The target was the ferredoxin subunit of a non-heme iron oxygenase from Chloroflexota, or possibly one domain of that protein. Its binding site was made almost entirely of loops, with a mix of histidines, a tryptophan and positively charged side chains. Facing it was a 79-residue helical minibinder. All the structures and binding effects described here were computed, and none was measured.

Target sequence: MKANEFRPAQLKPGQVTRLHVDGEPVAVYNVDGVFFATHDHCTHARGPLSEGRLDGKKIICPWHDSCFDVTDGSVLCGPARKPVKTYQVTVAGEIARVE

Starting binder: SKRERVYRRLREILLKYGLSEQDARDKVEGFEYFVEEDGEKGAKEYVEYLIEMVEEDLSEEDRERFRRDMEELRKELYQ

Folding the sequences together gives this model.
């Protein structure tokens, strides 16, 4: 299985995992059965979003509690001030691909 | 140590260019983390991130100086 792929069945609702797209770390989120993806690094100090807490569509960075909307990467709460990059998730059977 | 001197200088640079004490400390801790995890590659990527993040708030003249200060810092760590 490629570095930018995951098995949807192994990522439960409310869970976050990390994979790589072109060598960059990317966080993948299951929000009520719908998958979203952002760059793994918080825009405040590059804390790992995949190690944070997912609350609905909101990902809370574990370092300083900045938070982002995983559907579009927008900042919901500081200290981060800039959006995080988003990626597309395509589900095909038992495998999903992030790009 | 060289790392400790570089981290102190990074804090001083960030304060000079307008970050708060807390924000500068947070950024330095992030830099320390990625230097420890990824070495020179981590330092280079973090410097690029800091330049991108800070430049938006700076005049064109200050952007040039900030870029030079940050590159000198990175080179000091790995020369």

On the target, the site took in a loop carrying H41, T43, H44, A45 and R46, the neighbours W63 and H64, the basic pair R81 and K82, and E24 from a strand. The binder met it with its second helix (including positions 26 to 34) and its third (including positions 45 to 57). A script chose the mutations and applied them to the working design, meaning the best one so far, which also served as the point of comparison.

The first design changed D to F at position 26, in the binder's second helix. The aspartate lay against the target's H44 and H64 and hydrogen-bonded to H64. In a word, the predicted binding was worse, and by a wide margin. The variant could not be placed on the target with confidence, so there were no new contacts to read. A large, wholly nonpolar ring may have been a poor match for two polar histidines.

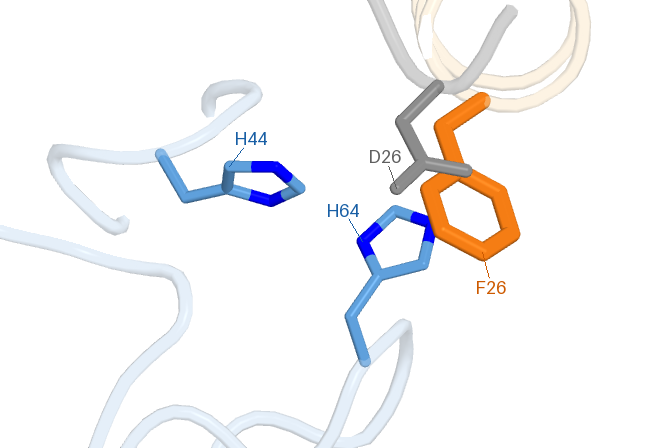
D to F at position 26 beside the target's H44 and H64, with the old side chain in gray, the new one in orange and target residues in blue. Only one of the repeated predictions is pictured each time, with dashes for its possible hydrogen bonds; the text goes by what most predictions agree on, which may be fewer bonds.

Next came E to P at position 56, in the third helix, where the glutamate formed a salt bridge with the target's K82. With this mutation the modelled complex weakened, and its geometry became uncertain. Proline has no charge to offer a lysine, and it also tends to disrupt helices, so either could have been responsible.

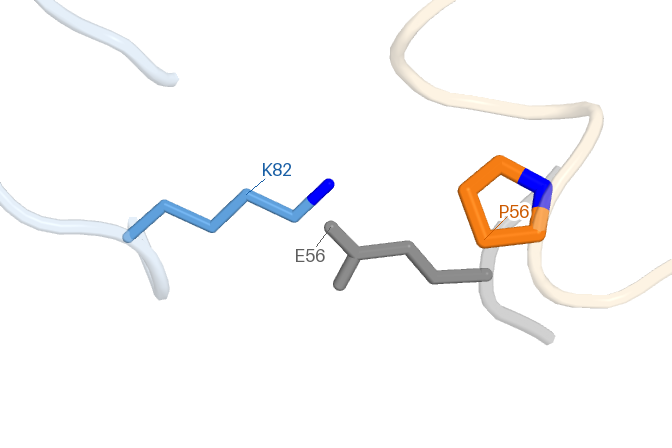
E to P at position 56, shown with the target's K82.

Back on the second helix, F to L at position 34 replaced a ring that rested on the target's H41 and R46. The call from the prediction was that binding went sharply down. No reliable arrangement of the two proteins emerged. Leucine is still hydrophobic, so the likely loss was the broad, flat face that an aromatic ring can present to histidine and arginine.

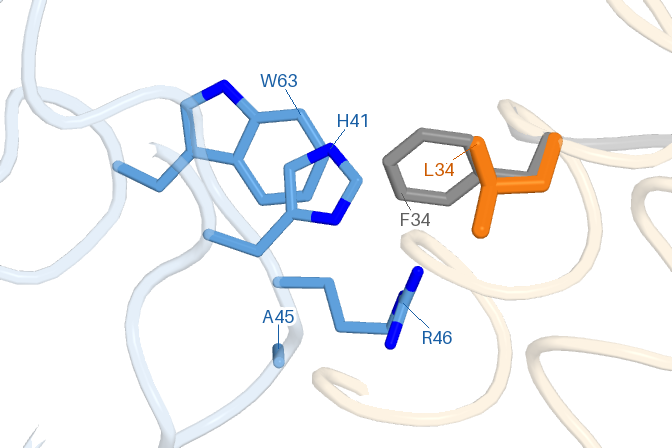
F to L at position 34 near the target's H41, A45, R46 and W63, with the variant laid onto the earlier design's pose.

Another design tried E to S at position 56, again replacing the partner of the target's K82. This variant was predicted to bind less tightly than the working design, and its position on the target was unclear. Serine is gentler on a helix than proline but is also short and uncharged, which pointed to the missing salt bridge as a shared cause.

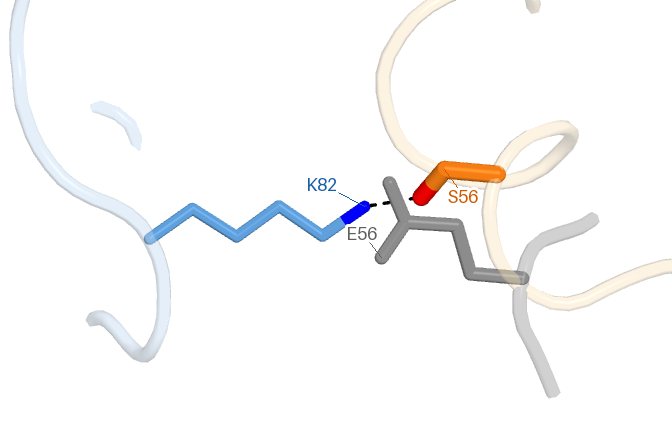
E to S at position 56, with the target's K82 alongside.

D to E at position 26 kept the negative charge next to the target's H44 and H64 while lengthening the side chain by one carbon. Given this mutation, the binder was expected to bind worse. The model offered no trustworthy complex, but charge alone was evidently not enough, and the reach of the side chain probably mattered.

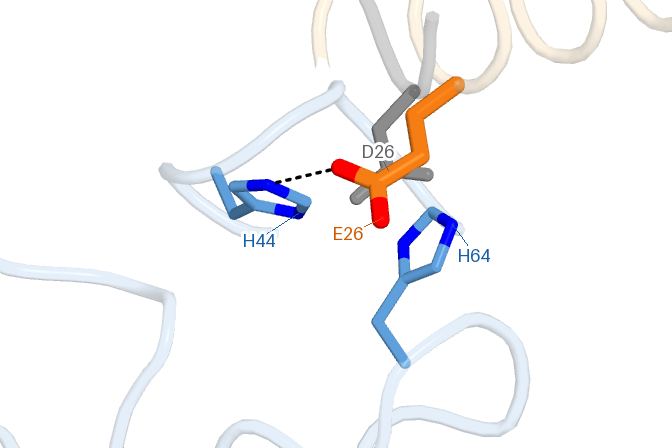
D to E at position 26 next to the target's H44 and H64.

The following design combined Y to L at position 49 with E to L at position 56, both on the third helix. The tyrosine hydrogen-bonded to the target backbone at T43, H44 and A45 and leaned on A45 and R46, while the glutamate paired with K82. The short verdict on predicted binding was much worse, with no dependable docking. Leucine can supply neither side-chain hydrogen bonds nor a salt bridge, though the damage could not be divided between the two mutations.

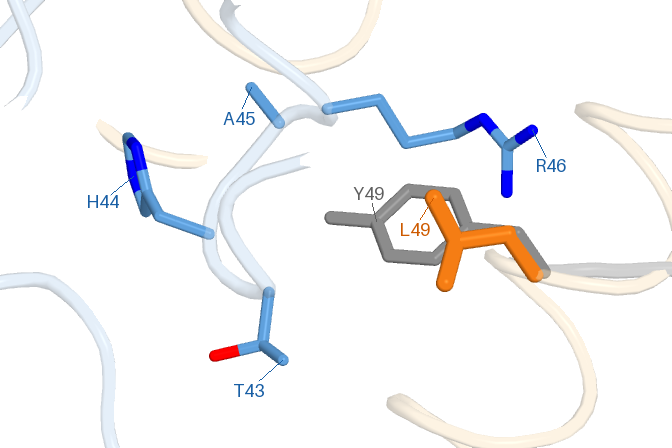
Y to L at position 49 with the target's T43, H44, A45 and R46, the variant superimposed on the earlier design's pose.

A second pairing took Y to H at position 33 and Y to N at position 49. The binder's Y33 sat against the target's W63, and its Y49 held the loop from T43 to R46. Owing to these mutations, the computed complex weakened greatly and had no well-defined arrangement. Both replacements were polar but smaller than tyrosine, so lost reach or lost surface at either position could have been to blame.

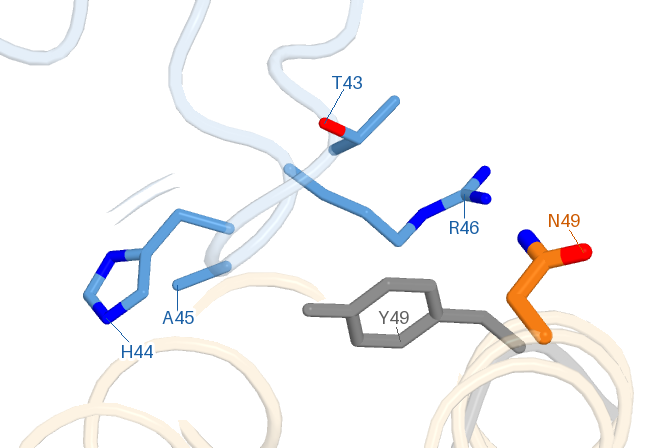
Y to N at position 49 by the target's T43, H44, A45 and R46, with the variant placed on the earlier design's pose.

Y to V at position 33 then changed the binder's contact with the target's W63 on its own. Here the call was a steep drop in predicted binding. The model could not settle on a placement. A short, branched valine presumably could not cover the tryptophan as a tyrosine ring did, and valine is also a poor helix former.

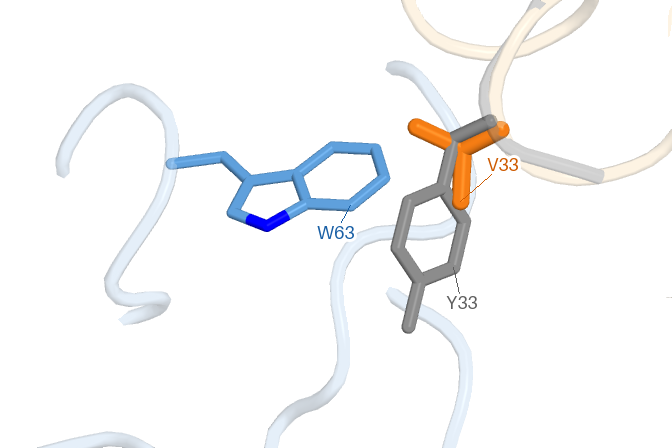
Y to V at position 33 opposite the target's W63, with the variant overlaid on the earlier design's pose.

K to Q at position 27, in the second helix, replaced a lysine that hydrogen-bonded to the backbone of the target's H44. The variant was predicted to bind more tightly, and it became the working design. Glutamine kept that bond and also settled against the target's A45, while the binder's F34 gained contact with W63. A neutral amide probably suited this site because it could reach the backbone without bringing positive charge to a surface already rich in it.

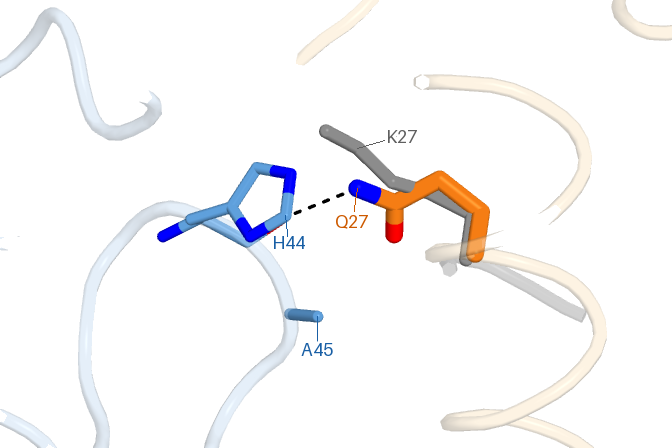
K to Q at position 27, drawn with the target's H44 and A45.

With Q27 in place, the next design made D to G at position 26. By now the aspartate both touched and hydrogen-bonded to the target's H44 and H64. A binder given this mutation was expected to bind far worse, and no credible complex was found. Glycine leaves nothing to lie against the histidines, and its flexibility may have loosened the helix as well.

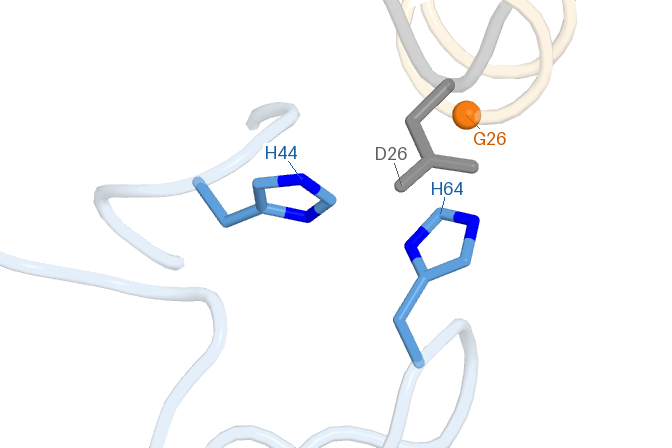
D to G at position 26, with the target's H44 and H64.

M to D at position 53 altered a third-helix residue whose link to the target was a backbone hydrogen bond with K82. Summed up in a word, predicted binding was better, and the mutation was carried forward. The aspartate formed a salt bridge with K82, although the binder's Q27 and Y49 slipped away from the target's A45. Setting an acid beside the basic R81 and K82 apparently more than repaid that loss.

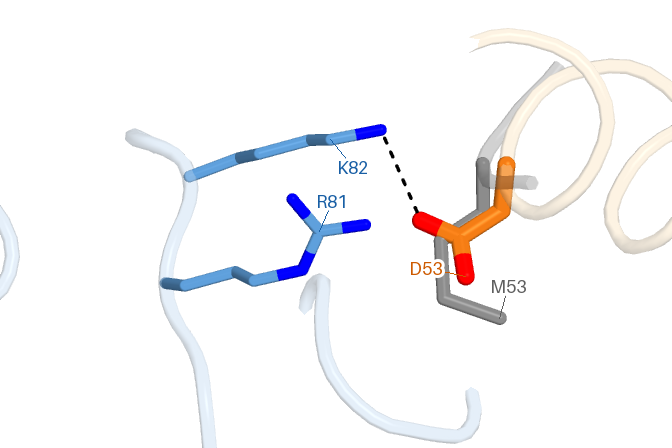
M to D at position 53 near the target's R81 and K82.

Y to F at position 46 removed the hydroxyl from a third-helix tyrosine that hydrogen-bonded to the backbone of the target's A45 and lay against A45 and R46. With this mutation the modelled complex held about as well as before, and the working design kept its tyrosine. Phenylalanine stayed on R46 but gave up the contacts with A45, which the binder's Q27 and Y49 touched once more. The hydroxyl seemed dispensable, perhaps because those neighbours compensated.

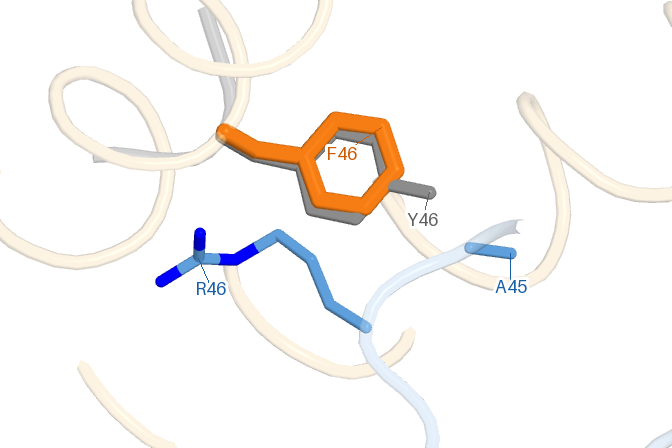
Y to F at position 46 of the binder, beside the target's A45 and R46.

Y to N at position 46 exchanged the same tyrosine, with its hold on the target's A45 and R46, for a small amide. The computed call was that binding went down. Asparagine only grazed R46, and the binder's F34 lost touch with W63. Set beside the phenylalanine result, this suggested that the ring against the arginine was the valuable part of the tyrosine.

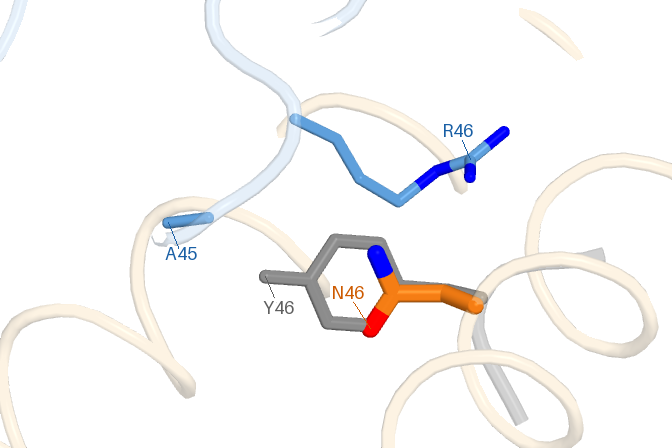
Y to N at position 46 of the binder, with the target's A45 and R46.

F to W at position 34 enlarged a ring that by then contacted the target's H41, R46 and W63. This variant was predicted to bind more tightly and took over as the working design. Tryptophan stayed against H41 and made a hydrogen bond to the backbone of R46, though in this model it no longer lay on R46 or W63. The indole likely helped by keeping the aromatic face that leucine lacked while adding an NH donor.

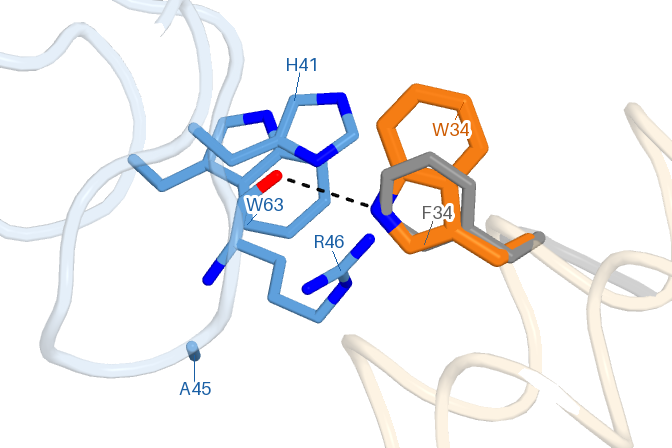
F to W at position 34 among the target's H41, A45, R46 and W63.

The next design joined D to H at position 26 with Y to H at position 49. The aspartate touched and hydrogen-bonded to the target's H44 and H64, and the tyrosine bonded to the backbone of T43 and H44 while resting on R46. Given both mutations, the binder was expected to bind better, and both were kept.

The binder's H26 lay against the two target histidines without the hydrogen bonds, and its H49 retained the H44 backbone bond and the R46 contact. Elsewhere in the binder, W34 reached the target's W63, and E52 and D53 gained backbone hydrogen bonds with K82 and R81, respectively. Compact polar rings may have let the whole binder seat more closely, but neither mutation was tested alone, so the credit belonged to the pair.

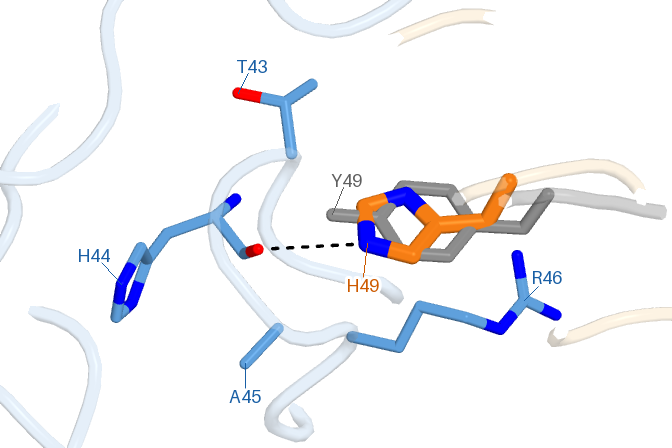
Y to H at position 49, shown with the target's T43, H44, A45 and R46.

D to L at position 57 replaced a third-helix aspartate that formed a salt bridge with the target's R81. The one-word summary of the prediction was neutral, and the aspartate stayed. Leucine made only glancing contact with R81. That salt bridge seemed to add little, possibly because the nearby binder residue D53 also engaged the arginine.

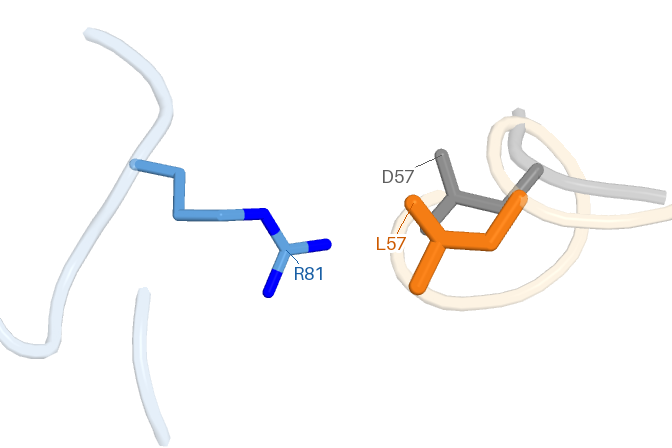
D to L at position 57 next to the target's R81.

E to Y at position 29 changed a second-helix residue that just brushed the target's H64. Owing to this mutation, the predicted complex weakened, and the working design was unchanged. The tyrosine did gain a contact with the target's W63, so the contacts did not explain the result. Giving up a negative charge near a basic site was one possible cost.

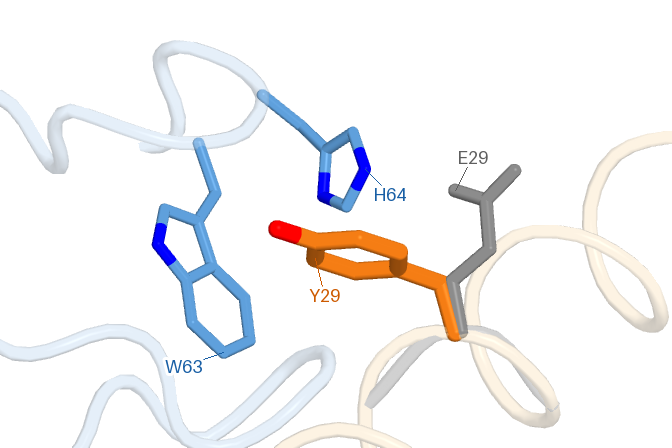
E to Y at position 29 near the target's W63 and H64.

H to M at position 49 replaced the histidine that bonded to the backbone of the target's H44 and rested on R46. The call was that predicted binding fell, so the histidine remained. Methionine still touched R46 but lost the hydrogen bond, and the bonds from the binder's Y46 to the A45 backbone and from its E52 to K82 went too. A ring able to donate a hydrogen bond probably helped hold the third helix in register.

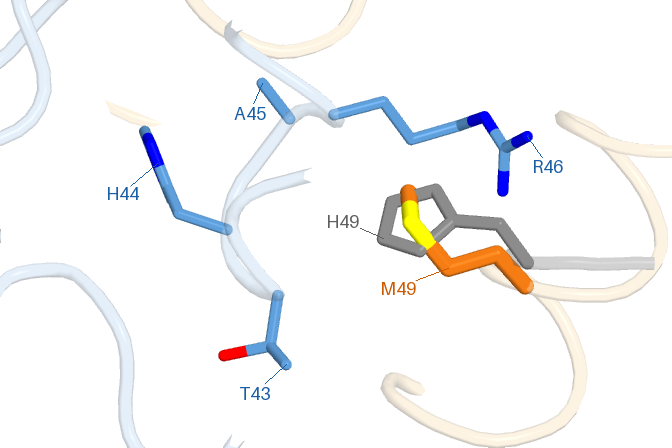
H to M at position 49, with the target's T43, H44, A45 and R46.

The best design overall carried five mutations: D to H at position 26, K to Q at 27, F to W at 34, Y to H at 49 and M to D at 53. It was predicted to bind far better than the starting binder, with a confidently modelled interface.

Final binder: SKRERVYRRLREILLKYGLSEQDARHQVEGFEYWVEEDGEKGAKEYVEHLIEDVEEDLSEEDRERFRRDMEELRKELYQ

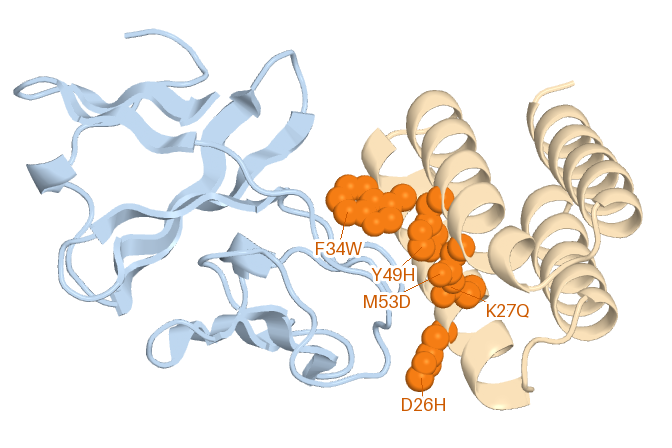
The whole final complex, with the target in pale blue, the binder in pale orange and side chains that differ from the start as orange spheres.

For this target, the predictions favored aromatic rings around H41, R46 and W63, together with hydrogen bonds to the exposed backbone from H44 to R46. On the binder, that meant tyrosine at 33, tryptophan at 34, and tyrosine or phenylalanine at 46, with neutral glutamine at 27 and a hydrogen-bonding ring at 49. Position 26, facing the target's H44 and H64, was selective: it took aspartate, or histidine when paired with histidine at 49, while phenylalanine, glutamate and glycine all lowered predicted binding.

Toward the target's R81 and K82, the predictions favored acids at binder positions 53 and 56. In the final model D53 paired with R81 and E56 with K82, while the acid at 57 appeared optional. The binder's E45 also formed a salt bridge with the target's R46, but it sat near the like-charged target residue E24 and was never varied. The changes to avoid were shrinking the rings at 33, 34 or 46, putting a nonpolar chain at 49, removing the charge at 56, and adding a tyrosine at 29.